A proline sits beside a cysteine in a loop of the target, the UPF0033 domain-containing protein from Oceanospirillales. Together with a methionine, several leucines and a phenylalanine on nearby helices, it forms a hydrophobic site bordered by charged and polar side chains. The binder is a helical miniprotein of 77 residues.

Target sequence: MTDIQVDHTLDAVGLRCPMPLLKTKQALSSLQPKEVLKVVATDAGAKRDIPAFVALTAHRLLDSLEQSELFIFYIEKGE

Starting binder sequence: SDLEEFLREARKILGEEEVEAFRDLAELFMEGKYPEEFIERLFEDLLAMIGDEEKARRAKRLFRRFVRRYKRRRRRR

The two are predicted to dock like this:
């Protein structure tokens, strides 16, 4: 799963809740189905907010990683 | 529309980034598929992010009005 091809990247570094989630919603609205959004955040709230949001949508969370101080999400645009 | 009216009034109080965040929240609310608790948590986080208590109170009143008007229109349909 680490070989995910990324179509767009959202830089949410330094943003506080709820901004990583809201910008994720924004970015996904401009993608075509099957395109992949990579989200990079530093606020720990994103670990709760982004997976919870995706689970309530047709989008699919392909992977989530925690590297040092970064929280990284790979989200496939749903219908 | 109720959304456009809300945003117009919000721009008189808030910066562009804050207005856009409230637009996103309003859109999530209008989709109607998210638990109210989820929407309420995001709403409170946005209010806290404003920082200025007077601006937050004004934004809160505007958003409550939008929600109230939107629910009334849906009940008539």
């Amino acid at each position: 799963m680490t070989d995910i091809q990324v179509d767009h990247t959202l830089d949410a570094v330094g943003l506080r809740c709820p901004m990583p989630l809201l910008k994720t919603k924004q970015a996904l609205s401009s993608l075509q189905p099957k395109e992949v959004l990579k989200v990079v955040a530093t606020d720990a709230g994103a670990k709760r907010d982004i997976p919870a949001f995706v689970a309530l949508t047709a989008h699919r969370l392909l992977d989530s990683l925690e590297q040092s101080e970064l929280f990284i999400f790979y989200i496939e645009k749903g219908e | 529309s109720d959304l456009e009216e809300f945003l117009r009034e919000a721009r008189k109080i808030l910066g562009e980034e804050e207005v856009e965040a409230f637009r996103d929240l309003a859109e999530l609310f209008m989709e109607g598929k998210y638990p109210e608790e989820f929407i309420e948590r995001l709403f409170e986080d946005l209010l806290a992010m404003i920082g200025d208590e007077e601006k937050a109170r004004r934004a809160k009143r505007l958003f409550r009005r939008f929600v109230r008007r939107y629910k009334r229109r849906r009940r008539r349909r």

Every structure and effect described here comes from computational prediction, with nothing measured in the laboratory. Each mutant is built on the best design so far, and its mutations are carried forward only where stated. Target residues are marked as such; all others belong to the binder.

## Mutant 1

Glu31→Asp, Asp45→Leu, Leu46→Ile and Met49→Val are made together. Glu31, on helix 2, grazes target Lys25. On helix 3, Asp45 rests on target Cys17 and Pro18, Leu46 on target Pro18 and Leu22, and Met49 on target Met19. The combination is computed to be strongly unfavorable, and no reliable complex is predicted. Reshaping three side chains around the target's proline loop may spoil the fit, although no single mutation can be blamed.

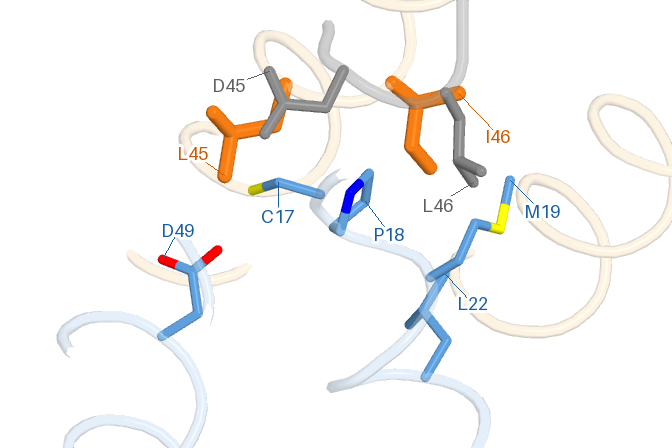
Asp45→Leu and Leu46→Ile near target Cys17, Pro18 and Leu22, with old side chains in gray, new ones in orange and target residues in blue. These views use one predicted model apiece and draw its polar contacts as dashes; a bond that most other predictions lack is treated as absent in the text.

## Mutant 2

Ala21→Glu replaces a small helix 2 side chain lying against target Met19. The computed effect is unfavorable. Glu21 still meets that methionine, and Leu42 gains contact with target Pro18. A carboxylate beside a nonpolar side chain probably pays for lost hydration without gaining a charged partner.

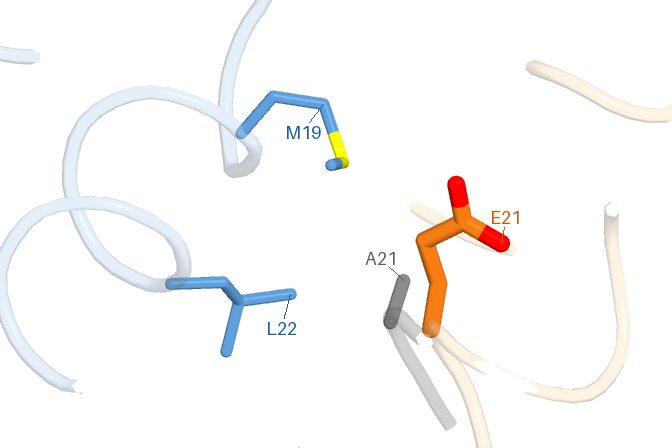
Ala21→Glu beside target Met19 and Leu22.

## Mutant 3

Asp45→Asn neutralizes a residue that covers target Cys17 and Pro18 and lies near the like charge of target Asp49. The mutation is computed to be neutral. Asn45 keeps both loop contacts, and Leu42 reaches target Pro18. Removing the apparent repulsion seems to matter little on its own.

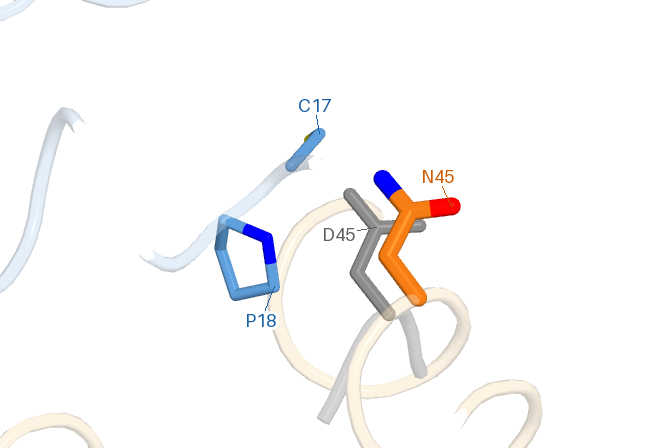
Asp45→Asn with target Cys17 and Pro18.

## Mutant 4

This mutant combines Leu28→Val, Phe38→Trp, Leu42→Phe and Met49→Thr. Leu28 on helix 2 touches target Lys25. Along helix 3, Phe38 meets target Leu21 and Phe53, Leu42 meets target Leu21, and Met49 meets target Met19. The prediction is strongly unfavorable, and the binder cannot be placed with confidence. Enlarging two hydrophobic side chains while shrinking two others plausibly leaves a surface that no longer matches the target.

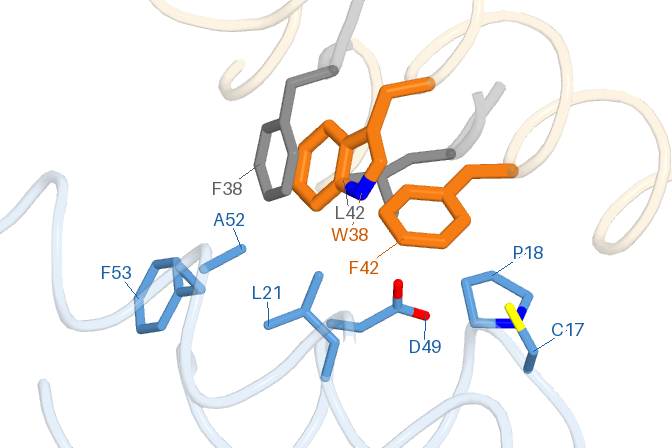
Phe38→Trp and Leu42→Phe near target Pro18, Leu21 and Phe53.

## Mutant 5

Glu20→Asp shortens a helix 2 residue that has no persistent contact with the target. The computed outcome is essentially unchanged. Asp20 also finds no lasting partner, which probably explains why the length of this acidic side chain makes so little difference.

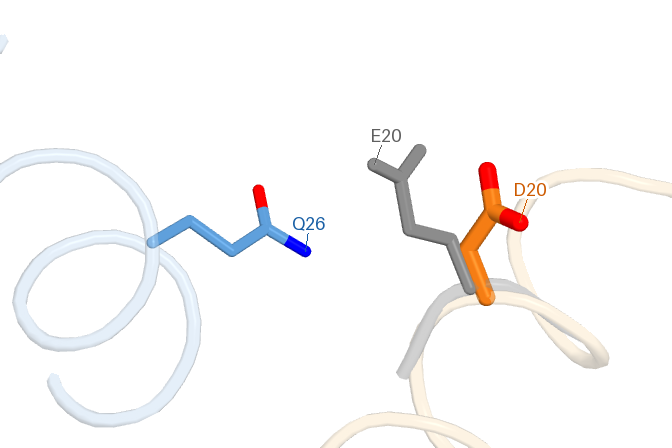
Glu20→Asp with target Gln26.

## Mutant 6

Glu27→Ser, Lys33→Glu, Leu42→Lys and Leu46→Asp are introduced together. Glu27 on helix 2 forms a salt bridge with target Lys25, and loop residue Lys33 brushes target Leu56. Leu42 lies on target Leu21, and Leu46 on target Pro18 and Leu22. This set is computed to be strongly unfavorable, with no dependable binding geometry. The likeliest cause is the cost of burying charges where two leucines meet nonpolar surface, but the other mutations may contribute.

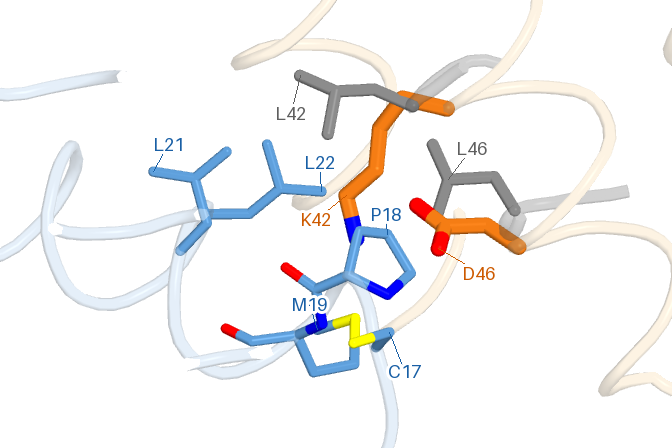
Leu42→Lys and Leu46→Asp, with the mutant superimposed on the earlier design's pose, near target Pro18, Leu21 and Leu22.

## Mutant 7

Leu28→Met alters the helix 2 leucine that rests against target Lys25. The mutation is computed to be favorable and is carried forward in a new best design so far. Met28 retains that contact and also reaches target Leu21 and Phe53, while Asp24 loses its contact with target Leu22. The longer, unbranched side chain probably extends to hydrophobic surface that leucine cannot reach.

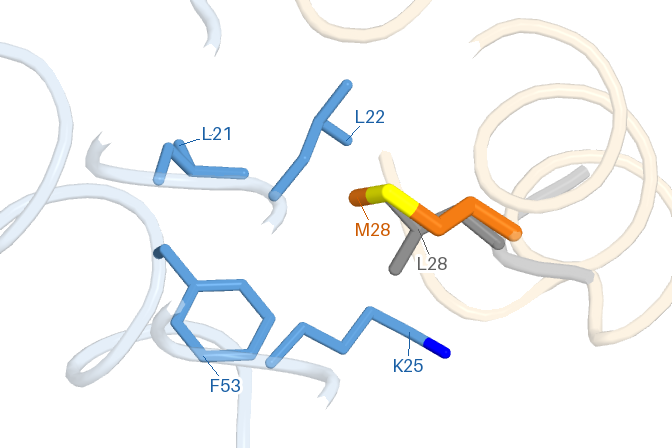
Leu28→Met among target Leu21, Leu22, Lys25 and Phe53.

## Mutant 8

The mutations are Ala21→Ser, Tyr34→Phe, Pro35→Ser and Arg76→Ser. Ala21 contacts target Met19. In the loop between helices 2 and 3, Tyr34 lies on target Phe53 and Leu56, and Pro35 on target Leu56. Arg76, near the C terminus, has no stable partner on the target. Together they are computed to be neutral.

Phe34 preserves the ring's contacts, Ser21 only skims target Met19 and Leu22, and neither Ser35 nor Ser76 engages the target. Phe38 loses target Phe53 and Leu56, while target Lys25 exchanges its salt bridge to Glu31 for bridges to Asp24 and Glu27. Gains and losses may cancel.

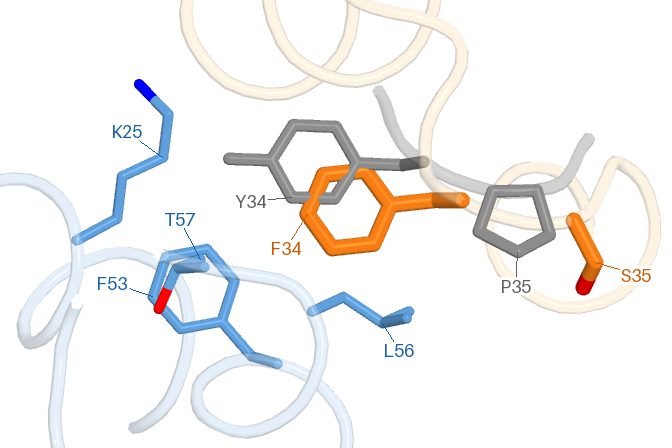
Tyr34→Phe and Pro35→Ser near target Phe53, Leu56 and Thr57.

## Mutant 9

Ala21→Ser and Tyr34→Phe are now joined by Asp24→Thr and Asp45→Asn. Beforehand, Ala21 touches target Met19, Asp24 on helix 2 hydrogen-bonds to target Gln26, Tyr34 meets target Phe53 and Leu56, and Asp45 covers target Cys17 and Pro18. The computed effect is favorable, and all four mutations join Met28 in the best design so far.

Thr24 keeps the hydrogen bond and adds contacts with target Leu22 and Lys25. Phe34 extends its contacts to target Thr57, Asn45 holds the loop without a like charge near target Asp49, and Ser21 lightly touches target Met19, Leu22 and Gln26. Elsewhere, Glu17 gains a salt bridge with target Lys23, while Phe38 loses its packing against target Leu56, as does Arg41 against target Arg48.

Threonine offers both a hydroxyl and a methyl group, which may suit this boundary between polar and nonpolar surface. The other three mutations have appeared in neutral mutants, but Thr24 is not tested alone, so the benefit may depend on the combination.

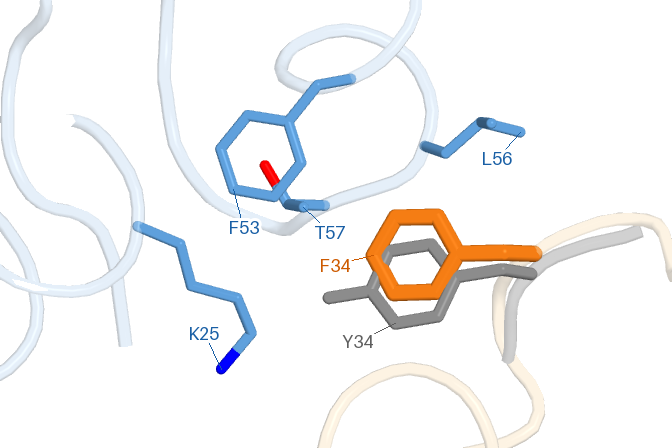
Tyr34→Phe with target Lys25, Phe53, Leu56 and Thr57.

## Mutant 10

Phe38→Trp enlarges the helix 3 ring that sits on target Leu21 and Phe53. No appreciable change is computed. Trp38 additionally reaches target Asp49, Ala52 and Leu56, and Glu27 pairs with target Lys25. However, Met28 loses target Leu21 and Phe53, and Pro35 loses target Leu56. The larger ring appears to gain surface at its neighbors' expense.

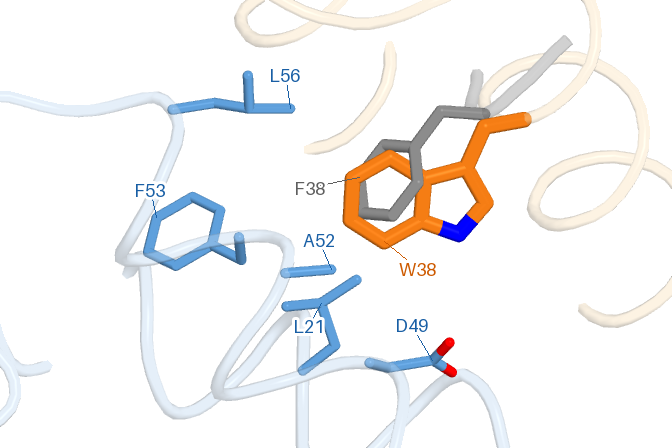
Phe38→Trp among target Leu21, Asp49, Ala52, Phe53 and Leu56.

## Mutant 11

Ile50→Val trims a loop residue after helix 3 that makes no consistent target contact. It is computed to be neutral. Val50 likewise stays off the interface, and the accompanying loss of contact between Pro35 and target Leu56 seems to cost little.

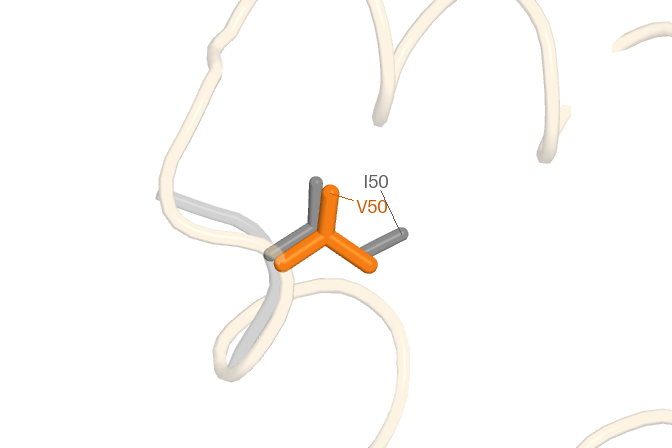
Ile50→Val, with no target residue close enough to be drawn.

## Mutant 12

Ser21→Ala, Lys33→Gly, Pro35→Ser and Asn45→Ser are combined. Ser21 grazes target Met19, Leu22 and Gln26, and Asn45 lies on target Cys17 and Pro18. Target Leu56 is touched lightly by Lys33 and more firmly by Pro35. The result is computed to be unfavorable.

Ser35 loses the proline's contact, but Gly33 and Ser45 keep those of their predecessors, Ala21 settles on target Met19, and Glu20 gains a backbone hydrogen bond to target Gln26. These contacts do not readily explain the outcome. Gaining a glycine and losing a proline may make the binder's loop too flexible.

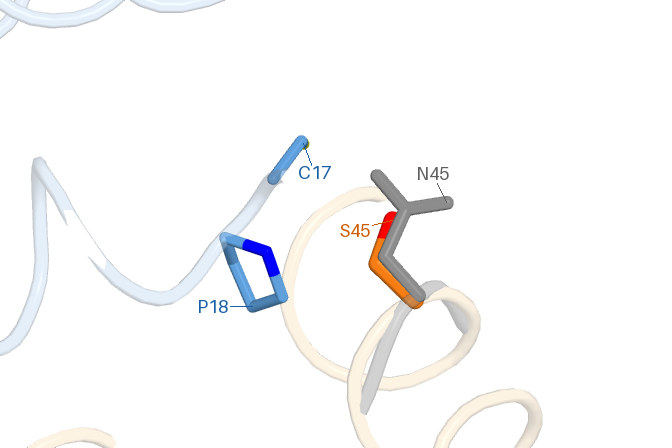
Asn45→Ser beside target Cys17 and Pro18.

## Mutant 13

Arg76→Ala removes a charge from the C-terminal tail, at a position without sustained target contact. The prediction is about the same as before. Ala76 also has no partner, consistent with a position that plays little part in recognition.

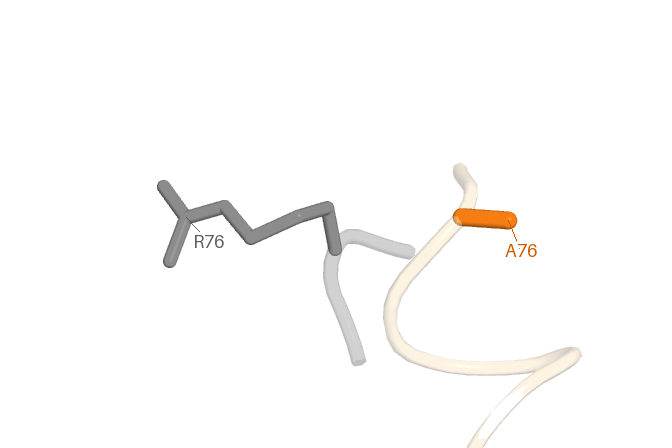
Arg76→Ala, with the old binder superimposed on the new pose and no target residue near enough to be drawn.

## Mutant 14

Phe38→Val puts a small branched side chain in place of the ring contacting target Leu21 and Phe53. This mutation is computed to be unfavorable. Val38 makes no lasting contact, Met28 loses target Phe53, and Pro35 loses target Leu56. Since tryptophan alone is tolerated here, the position probably needs enough bulk to span the gap to the target.

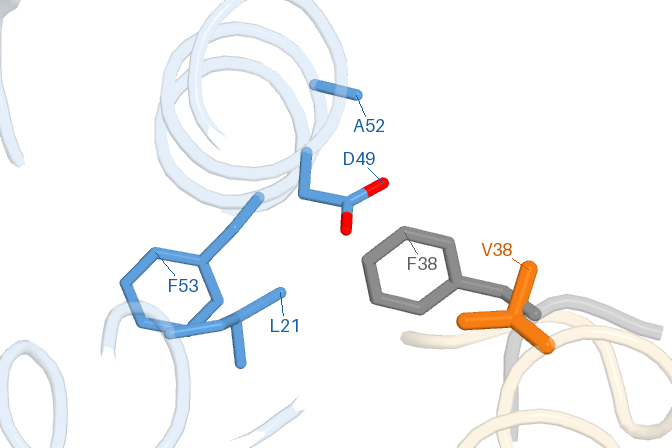
Phe38→Val with target Leu21, Asp49, Ala52 and Phe53.

## Mutant 15

This mutant carries Glu20→Met, Phe38→Met, Arg41→Thr and Leu46→Phe. Glu20 brushes target Gln26, Phe38 rests on target Leu21 and Phe53, and Leu46 on target Pro18 and Leu22. Arg41, on helix 3, forms a salt bridge with target Asp49 while lying near target Arg48. The computed outcome is unfavorable.

Met20 remains marginal, Met38 keeps only target Phe53, and Thr41 disengages. Phe46 trades target Leu22 for target Met19, Leu25 picks up target Leu22, and Pro35 loses target Leu56. The missing salt bridge and reduced packing at position 38 are plausible causes, though their effects cannot be separated from the rest.

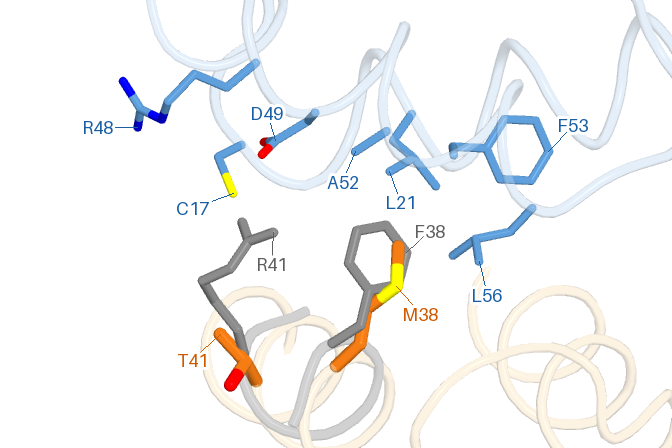
Phe38→Met and Arg41→Thr near target Leu21, Arg48, Asp49 and Phe53.

## Mutant 16

Glu20→Ser, Thr24→Asn, Phe34→Trp and Asn45→Ile are made together. Glu20 skims target Gln26, to which Thr24 hydrogen-bonds while touching target Leu22 and Lys25. Phe34 meets target Phe53, Leu56 and Thr57, and Asn45 meets target Cys17 and Pro18. The set is computed to be strongly unfavorable and yields no trustworthy complex, leaving the cause uncertain. As in mutant 1, position 45 becomes hydrophobic near charged target residues, but crowding by Trp34 or the loss of Thr24 could matter as much.

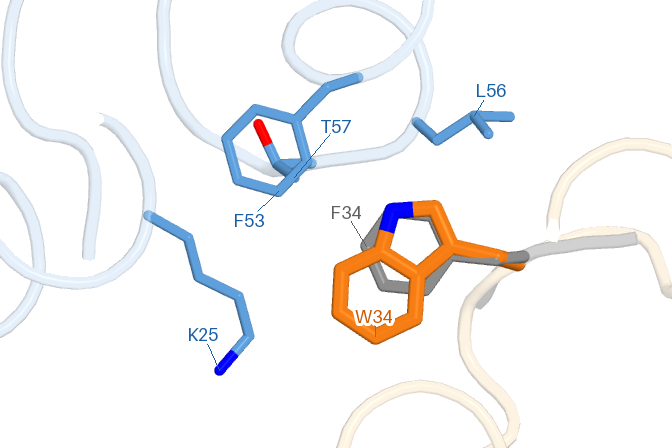
Phe34→Trp near target Lys25, Phe53, Leu56 and Thr57.

## Mutant 17

The mutations are Glu20→Asp, Ser21→Trp, Glu31→Asp and Pro35→Ile. Glu20 and Ser21 make glancing contacts around target Gln26. In the best design so far, Glu31 forms a salt bridge with target Lys25, and Pro35 lies on target Leu56. A strongly unfavorable effect is computed.

Asp20 still grazes target Gln26 and Trp21 rests on target Met19, but Asp31 and Ile35 lose touch with the target. Also gone are the Glu17 bridge to target Lys23, the Met28 contact with target Leu21 and the Phe34 contact with target Thr57. The bulky tryptophan may displace helix 2, and aspartate may be too short to reach target Lys25.

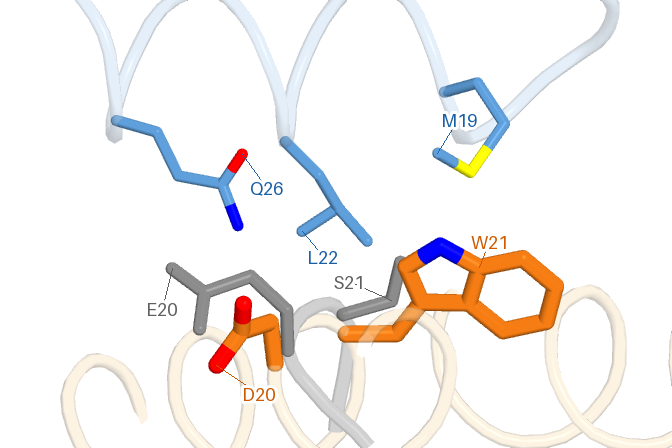
Ser21→Trp and Glu20→Asp with target Met19, Leu22 and Gln26.

## Mutant 18

Glu5→Arg, Ser21→Ala, Thr24→Leu and Asn45→Asp are combined. Glu5 on helix 1 has no regular target contact, and Ser21 only light ones. Thr24 lies against target Leu22, Lys25 and Gln26, and Asn45 against target Cys17 and Pro18. The mutant is computed to be unfavorable.

Leu24 loses target Lys25 and the hydrogen bond to target Gln26, and Glu17 loses its bridge to target Lys23. Asp45 keeps the loop contacts and pairs with target Arg48, but again lies near target Asp49. Arg5 stays uninvolved, Ala21 meets target Met19, Phe34 gains target Lys25, and Phe38 gains target Leu56. The lost polar interactions may outweigh these gains.

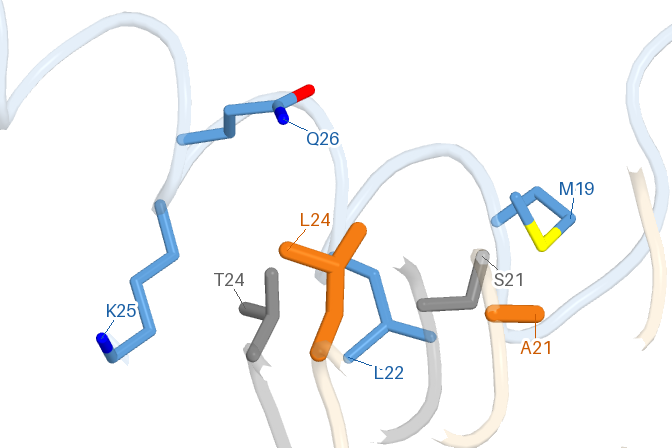
Thr24→Leu and Ser21→Ala near target Met19, Leu22, Lys25 and Gln26.

## Final design and target preferences

The best design overall is mutant 9, which differs from the start by Ala21→Ser, Asp24→Thr, Leu28→Met, Tyr34→Phe and Asp45→Asn. Its interface is confidently predicted and is computed to be far more favorable than the starting one.

Final binder sequence: SDLEEFLREARKILGEEEVESFRTLAEMFMEGKFPEEFIERLFENLLAMIGDEEKARRAKRLFRRFVRRYKRRRRRR

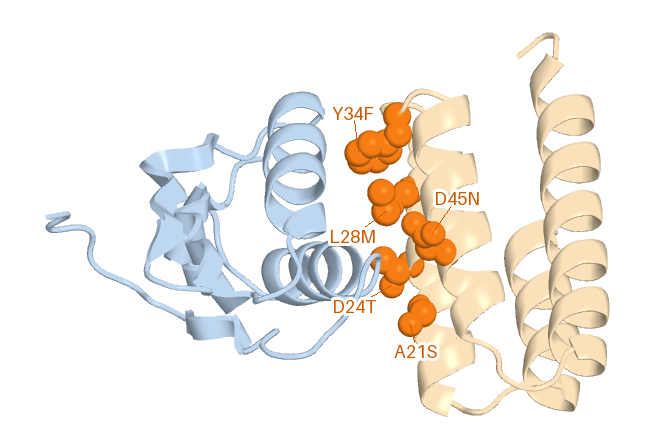
The final complex, with the target in pale blue, the binder in pale orange and side chains that differ from the start as orange spheres.

The predictions favor a hydrophobic center built from helix 2, helix 3 and the loop between them. Target Leu21 and Phe53 are best served by a long, flexible methionine at position 28 and a large aromatic at 38, where tryptophan matches phenylalanine and valine falls short. Single mutations support both preferences. Phe34 and Pro35 cover target Leu56, while Leu42, Leu46 and Met49 cover target Pro18, Met19, Leu21 and Leu22, although these positions are varied only in combinations.

At the rim, the predictions favor compact polar residues, with threonine at 24 facing target Gln26 and asparagine or aspartate at 45 over the proline loop. Position 21 appears to suit a small side chain such as alanine or serine. Glu17, Glu31 and Arg41 supply modelled salt bridges to target Lys23, Lys25 and Asp49, respectively.

The predictions argue against glutamate at 21 and a small residue at 38. Less certainly, because the mutations come in groups, they also disfavor bulk at 21, charges at 42 and 46, a branched hydrophobic residue at 45, and a more flexible loop between helices 2 and 3.